# Exploring a minibinder for an Arthrobacter PIN domain protein

The target is a PIN domain-containing protein from Arthrobacter, possibly just one domain of it.

Target sequence: MSGPAGLLLDTPVLAEVRSGSPDPAVVGFLRSRSHLRVFVSALTVGEFESAAPGWLKELSQRFAGNILPVDHEVAMLWRTLPVSAAEGPRDSHRSWLAATAIHCNLTVVTPEPEAFVAYGAHAVSPFTEFG

Starting binder sequence: SEEAIEKLKKISLKLLEDNPDNFIDIAEKIVKILEKLFADKPWFKDVFKKIKKLLEKAKKSKSKKEKEKYRKEVIKLIRRSIEGYLYWNYHLQN

This is the structural model for those sequences.
């Protein structure tokens, strides 16, 4: 067993997994890591735009205790993150997700891992040729 | 069940691959089955609507090359939709 305690899905990855015809690279990536817990941030749940009735209920049921809060400890860690010129101000969605991942020892699953590595988080793209 | 849907995937894809001249009829029947089986996940409606549009274009096509293009896209969408359903239902969380 190597690496972090689990995976933290960025919004685009959650959207892909929730789609009716997800990219097989993403599904293959996640299935190959089925021994790891899969988490989402409460910020991602609140930000996630879907018009389909009942999708928030389905999301909450599927992730249940794996919906991570932005608590005091995450906020204190967030305060220490480096400022990235490519990302802009530190209060962007990515900086909060990075702080959550670092605090909880998670790897961010995202199409743009370099943005999270810039904050000091572990990150990986599921869109590479895995599978 | 997971095993039943895995079997449906294998049978569906084999039928489509082995019967290129009849793929429209076969795909229409497969989509009807999938619409019923995946009804509890309403976001799958969009992919089935897309497949139906591709099948209508295939019916109107006069070119073997264009029909084969639509067949490949239909097979791709059917495979991905079934794999997505399996992952969301059986593999995302225990």
């Amino acid at each position: 067993m190597s690496g972090p305690a689990g995976l933290l899905l960025d919004t685009p990855v959650l959207a892909e997994v929730r789609s009716g015809s997800p990219d097989p690279a993403v599904v293959g990536f996640l299935r190959s890591r089925s021994h790891l817990r899969v988490f989402v941030s409460a910020l991602t749940v609140g930000e996630f735009e879907s018009a389909a009735p009942g999708w928030l209920k389905e999301l909450s049921q599927r992730f249940a205790g794996n919906i991570l809060p932005v608590d005091h400890e995450v906020a204190m860690l967030w305060r220490t993150l480096p400022v990235s010129a490519a990302e802009g101000p530190r209060d962007s969605h990515r900086s909060w997700l990075a702080a959550t991942a670092i605090h909880c020892n998670l790897t961010v699953v995202t199409p743009e891992p370099e943005a999270f590595v810039a904050y000091g988080a572990h990150a990986v793209s599921p869109f590479t040729e895995f599978g | 069940s997971e095993e039943a849907i895995e079997k449906l995937k294998k049978i569906s894809l084999k039928l489509l691959e082995d019967n290129p001249d009849n793929f429209i009829d076969i795909a229409e029947k497969i989509v009807k089955i999938l619409e019923k089986l995946f009804a509890d996940k309403p976001w799958f409606k969009d992919v089935f609507k897309k497949i139906k549009k591709l099948l209508e274009k295939a019916k109107k096509s006069k070119s073997k090359k264009e029909k084969e293009k639509y067949r490949k896209e239909v097979i791709k969408l059917i495979r991905r939709s079934i794999e997505g359903y399996l992952y969301w239902n059986y593999h995302l969380q225990n």

All structures and binding effects described here are computer predictions, not measurements.

1. What does Ile11Val do to the starting design, our initial baseline? Ile11 sits in the binder's first helix and has no lasting contact with the target. The mutant ranks about the same. Valine makes no contact either, so trimming a carbon this far from the interface seems to matter little, and the baseline stays.

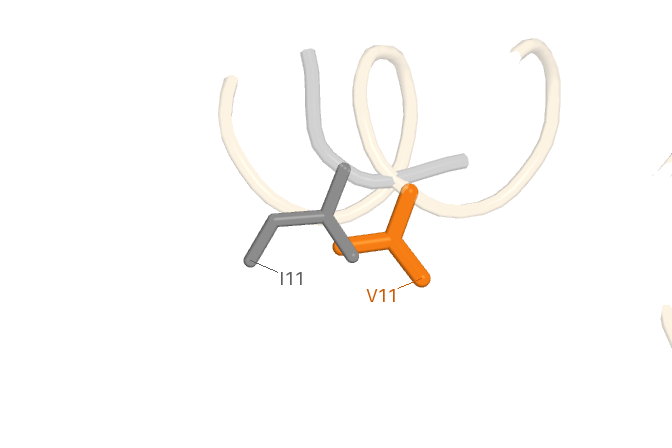
Ile11Val, with no target residue near enough to draw; in the close-ups, old side chains are gray, new ones orange and target residues blue. Throughout, dashed lines are the polar contacts of just the one model drawn; the text goes by what most predictions agree on, which may be fewer bonds.

2. How does the binder respond to Phe44Lys together with Lys69Glu? Phe44, in helix 3, rests against Gly20 in a target loop, while Lys69, in helix 4, has no regular target partner. Predicted affinity falls sharply. The mutant cannot be placed reliably on the target, so there are no new contacts to read, and this pair alone cannot tell us which change is responsible.

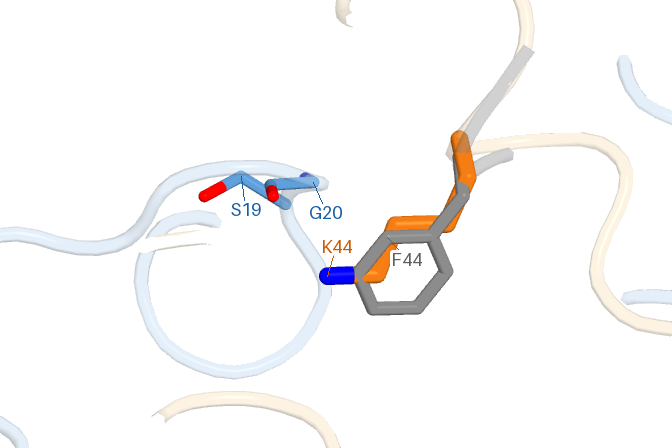
Phe44Lys, overlaid on the baseline pose, beside target Ser19 and Gly20.

3. What happens when Lys10Glu reverses a charge in helix 1? Lys10 makes no sustained contact with the target. Predicted affinity holds level, and the baseline is unchanged. Glu10 also stays clear of the interface. Elsewhere, binder Glu6 gains a salt bridge to target Arg31 and binder Trp43 meets target Trp55, but these additions bring no clear benefit.

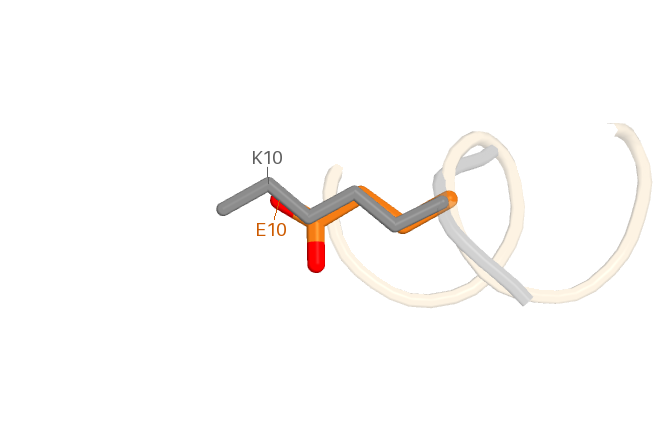
Lys10Glu, with no target residue close enough to appear.

4. Does it matter if Glu17Leu swaps an acid for a hydrophobic side chain? The binder's Glu17 is another helix 1 residue without a stable partner on the target. The ranking hardly moves, so the change is not kept. Leucine finds no partner either, which probably explains why such different chemistry makes so little difference.

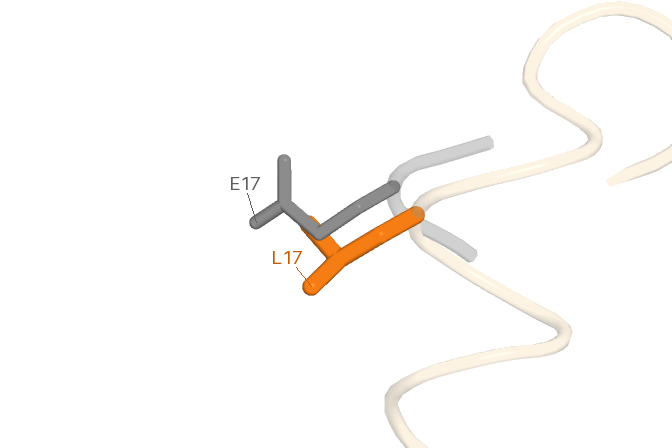
Binder change Glu17Leu, with no target residue within drawing range.

5. What comes of shortening a helix 4 side chain with Arg80Ala? Arg80 lies against Ser21 and Pro24 of the target. This mutant ranks level with the baseline and does not replace it. Ala80 still touches Ser21 but no longer reaches Pro24, and the salt bridge from binder Glu6 to target Arg31 appears again. Arginine's length and positive charge seem dispensable here.

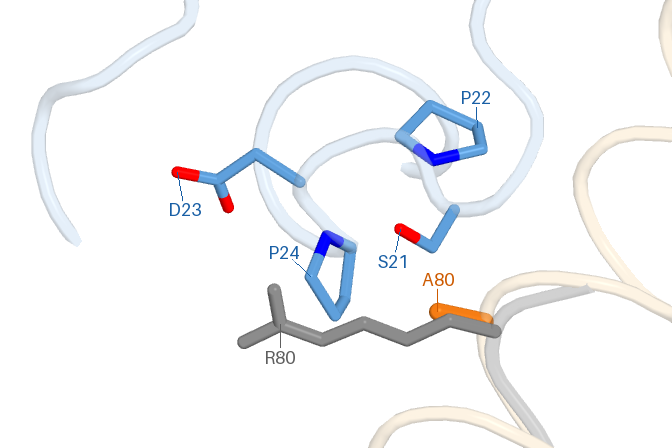
Arg80Ala next to target Ser21, Pro22, Asp23 and Pro24.

6. How does Gln93Thr play out in the binder's C-terminal loop? Gln93 hydrogen-bonds to target Asn66 and to the backbone of target Val38. Predicted affinity is essentially unchanged, and the baseline stands. Thr93 instead bonds to the backbone of target Arg62 and touches Phe63. Binder Asn89 also gains a backbone hydrogen bond with Arg62, while binder Leu92 loses touch with Val38. It looks like an even trade of one attachment for another.

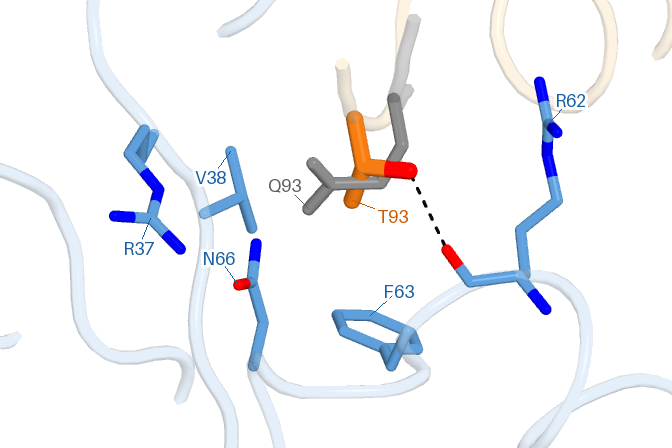
Gln93Thr among target Arg37, Val38, Arg62, Phe63 and Asn66.

7. What is the effect of combining Arg80Glu and His91Arg in helix 4? Arg80 contacts target Ser21 and Pro24, and His91 both leans on and hydrogen-bonds to target Arg31. The mutant ranks far worse, with no dependable bound structure. Glu80 would put a negative charge near target Asp23, and Arg91 a positive one beside Arg31. Either could be repulsive, but their effects cannot be separated.

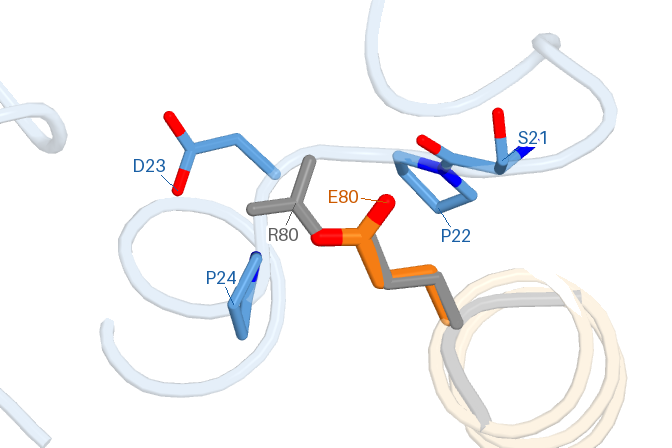
Arg80Glu, superimposed on the baseline pose, with target Ser21 through Pro24.

8. What follows when Tyr87Gly removes a side chain from helix 4? Tyr87 nestles among target Val17, Val27, Leu30 and Arg31. The result is a steep fall in predicted affinity, and the binder's position becomes uncertain. Glycine offers nothing to cover this largely hydrophobic patch and may also loosen the helix, so the tyrosine is probably an anchor.

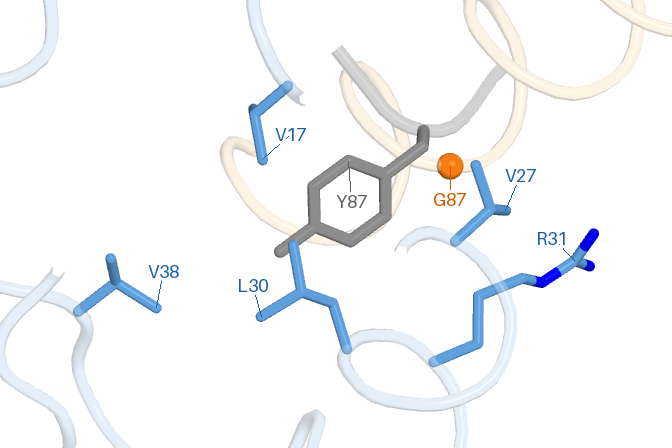
Tyr87Gly with target Val17, Val27, Leu30, Arg31 and Val38.

9. Where do Glu6Tyr and Leu92Met take the design? Glu6, in helix 1, only grazes target Arg31, while Leu92, in the C-terminal loop, sits against target Val38, Arg62 and Phe63. The pair ranks worse. Tyr6 makes no lasting contact. Met92 keeps leucine's partners and adds a backbone hydrogen bond with Arg62, and binder Pro42 meets target Ala52. These contacts do not explain the decline, though losing an acid near Arg31 or gaining flexibility at position 92 could contribute.

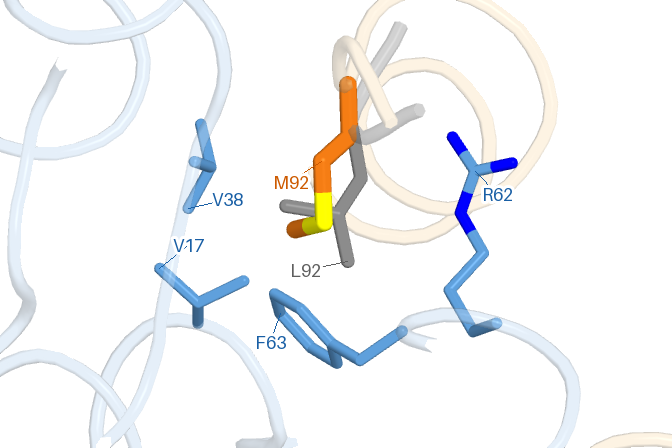
Leu92Met beside target Val17, Val38, Arg62 and Phe63.

10. What about Lys41Phe paired with Leu77Thr? Lys41, in the loop before helix 3, lies along target Glu58 and forms a salt bridge with it, though it is also near the like-charged Arg62. Leu77, in helix 4, brushes target Ser21. Predicted affinity drops a long way, and no trustworthy complex emerges. Phenylalanine cannot form the salt bridge, and threonine is less suited to a helix than leucine, so either change could be at fault.

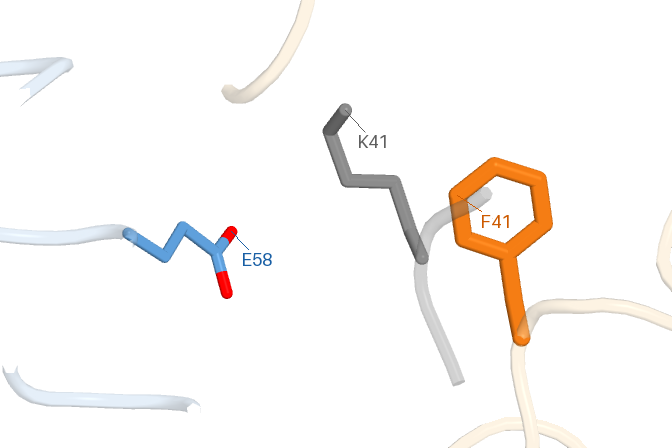
Lys41Phe next to target Glu58.

11. What does Gln93Asn do, keeping the amide but shortening its reach? In the baseline, Gln93 hydrogen-bonds to target Asn66 and the Val38 backbone. The mutant ranks far better and becomes the new baseline. Asn93 gives up Asn66, but bonds to the backbones of both Val38 and Arg62 and rests against Val38. Glutamine reached only the first of those backbone sites and threonine only the second, so asparagine's length and shape seem suited to bridging them.

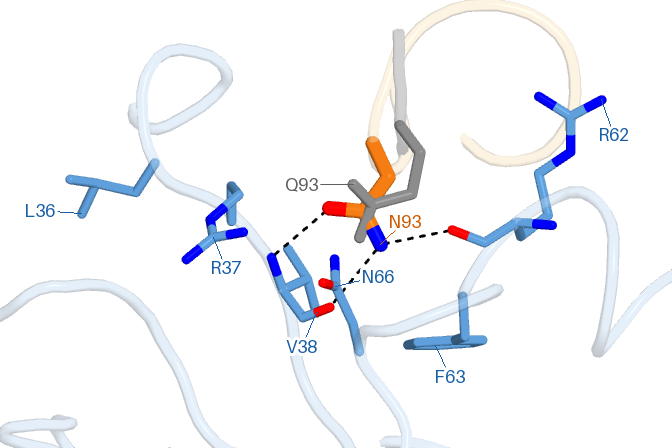
Gln93Asn with target Leu36, Arg37, Val38, Arg62, Phe63 and Asn66.

12. How do Lys10Glu and Phe44Lys behave together, with Asn93 in place? Lys10 is away from the interface, and Phe44 touches target Gly20. Predicted affinity rises, and both changes join the baseline. Glu10 still makes no contact, but Lys44 keeps Gly20 and hydrogen-bonds to the backbone of target Val17, Arg18 and Ser19. Binder Trp43 shifts from target Ser19 and its Arg18 hydrogen bond toward Gly54 and Trp55. Binder Val47 reaches target Ser21, while binder Lys41 lies less closely against Glu58. Lysine's amine suits the exposed carbonyls where a target helix ends, a plausible source of the gain, though Phe44Lys is never tested alone. The loss in mutant 2 may therefore reflect Lys69Glu or the different background.

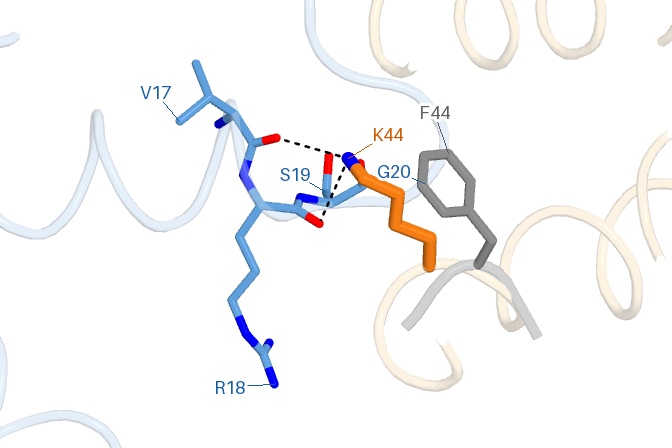
Phe44Lys alongside target Val17, Arg18, Ser19 and Gly20.

13. What do Arg80Met and His91Ser make of this baseline? Arg80 meets target Ser21 and Pro24, while His91 contacts and hydrogen-bonds to target Arg31. The mutant ranks worse. Met80 keeps arginine's partners and adds Val27, and binder Trp88 gains target Phe63, but Ser91 hardly reaches Arg31. Binder Glu2 also loses a salt bridge to Arg31, and binder Tyr87 slips off Val27. Since position 80 tolerated alanine, a looser hold on Arg31 is the likelier cause, although the changes are not tested separately.

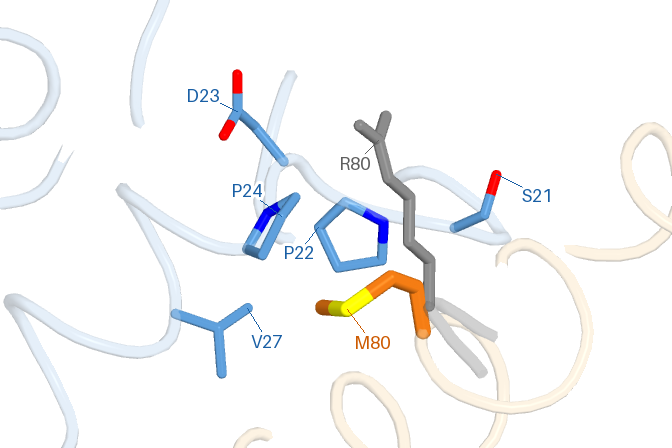
Arg80Met with target Ser21 through Pro24, and Val27.

14. What difference does a hydroxyl group make in Tyr87Phe? In the current baseline, Tyr87 lies against target Val27, Leu30 and Arg31. Predicted affinity falls heavily. Phe87 keeps Leu30 but leaves Val27 and Arg31 for Val17. Binder Glu2 and His91 lose their polar links to Arg31, and binder Lys44 loses its bond to the Val17 backbone. The hydroxyl has no evident hydrogen bond of its own, but it may help seat the ring so that the surrounding contacts line up.

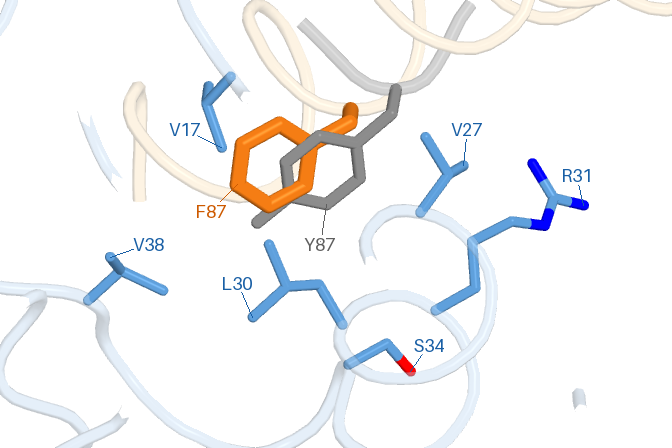
Tyr87Phe among target Val17, Val27, Leu30, Arg31, Ser34 and Val38.

15. How does the larger side chain of Leu92Phe fare? Leu92 fits against target Val38, Arg62 and Phe63. This mutant ranks far below the baseline. Phe92 keeps those partners, reaches target Leu9 and Val17, and makes a backbone hydrogen bond with Arg62, while binder Pro42 meets target Pro53. However, binder Glu2 and Glu6 lose their salt bridges to Arg31, and binder Asn93 no longer rests on Val38. The bulky ring may win its extra contacts by nudging the rest of the binder out of place.

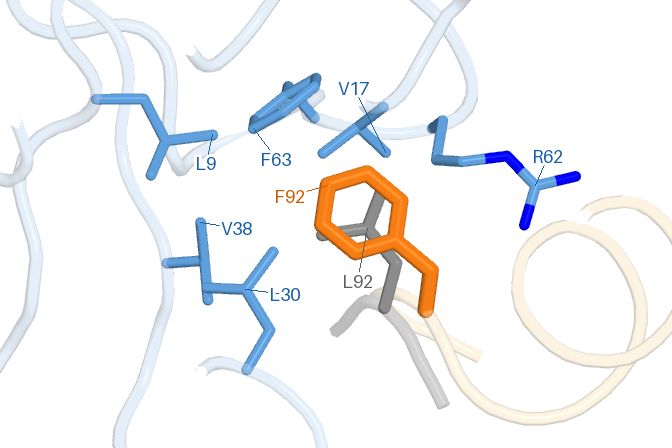
Leu92Phe with target Leu9, Val17, Leu30, Val38, Arg62 and Phe63.

16. What happens when Glu2Val and Glu83Gln each remove a negative charge? Glu2, in helix 1, forms a salt bridge with target Arg31, and Glu83, in helix 4, skims target Pro24 and Val27. Predicted affinity plunges, leaving no credible binding arrangement. Valine cannot pair with Arg31, which offers one explanation, but the change at position 83 may share the blame.

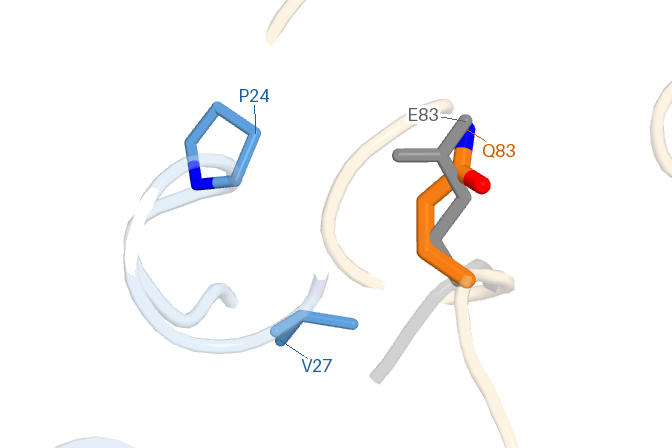
Glu83Gln, laid over the baseline pose, near target Pro24 and Val27.

17. How does adding an acid with Leu86Asp turn out? Leu86, in helix 4, has only a glancing contact with target Arg31. The mutant ranks far worse and has no well-defined position on the target. An acid near arginine might seem attractive, but aspartate is short and unfavorable in helices. Leucine may be supporting the binder's own fold next to Tyr87, something its faint target contact would not reveal.

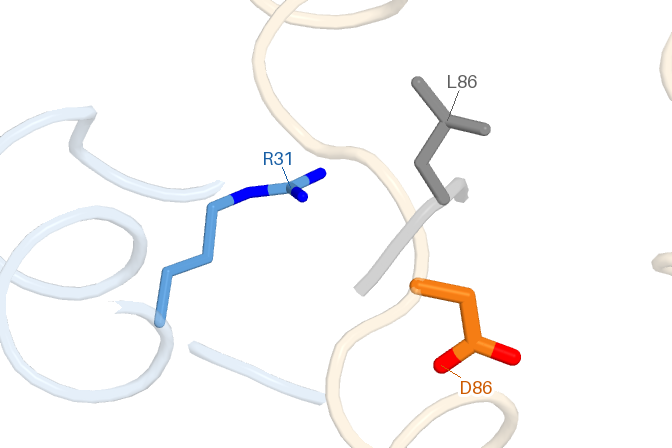
Leu86Asp near target Arg31.

The best design is mutant 12, which carries Lys10Glu, Phe44Lys and Gln93Asn. It ranks far better than the start, and its interface is predicted with confidence.

Final binder sequence: SEEAIEKLKEISLKLLEDNPDNFIDIAEKIVKILEKLFADKPWKKDVFKKIKKLLEKAKKSKSKKEKEKYRKEVIKLIRRSIEGYLYWNYHLNN

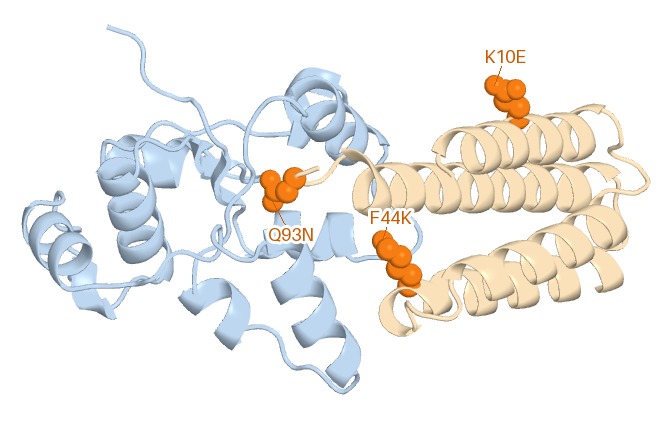
The final complex, with the target in pale blue, the binder in pale orange and the side chains that differ from the start as orange spheres.

On this target, the predictions favor well-fitted hydrophobic side chains flanked by polar ones that reach exposed backbone. Binder position 87 calls for tyrosine against target Val27, Leu30 and Arg31, and position 92 for leucine against Val38, Arg62 and Phe63. Asparagine at binder position 93, linking the target's Val38 and Arg62 backbones, gives the clearest predicted gain. Lysine at 44 appears to suit the target backbone from Val17 to Ser19, at least alongside Glu10 and Asn93. Binder Trp43 and Trp88 cover the area around target Trp55 and Glu58, though neither is varied here.

The favored design also meets target Arg31 with binder Glu2, Glu6 and His91, and target Glu58 with binder Lys41, although the evidence for these comes from paired changes. Binder positions 10, 11 and 17 tolerate the changes tried, and 80 accepts alanine. The predictions argue against glycine or phenylalanine at 87, an aromatic ring at 92 and aspartate at 86, and against adding local contacts at the expense of the network around target Arg31.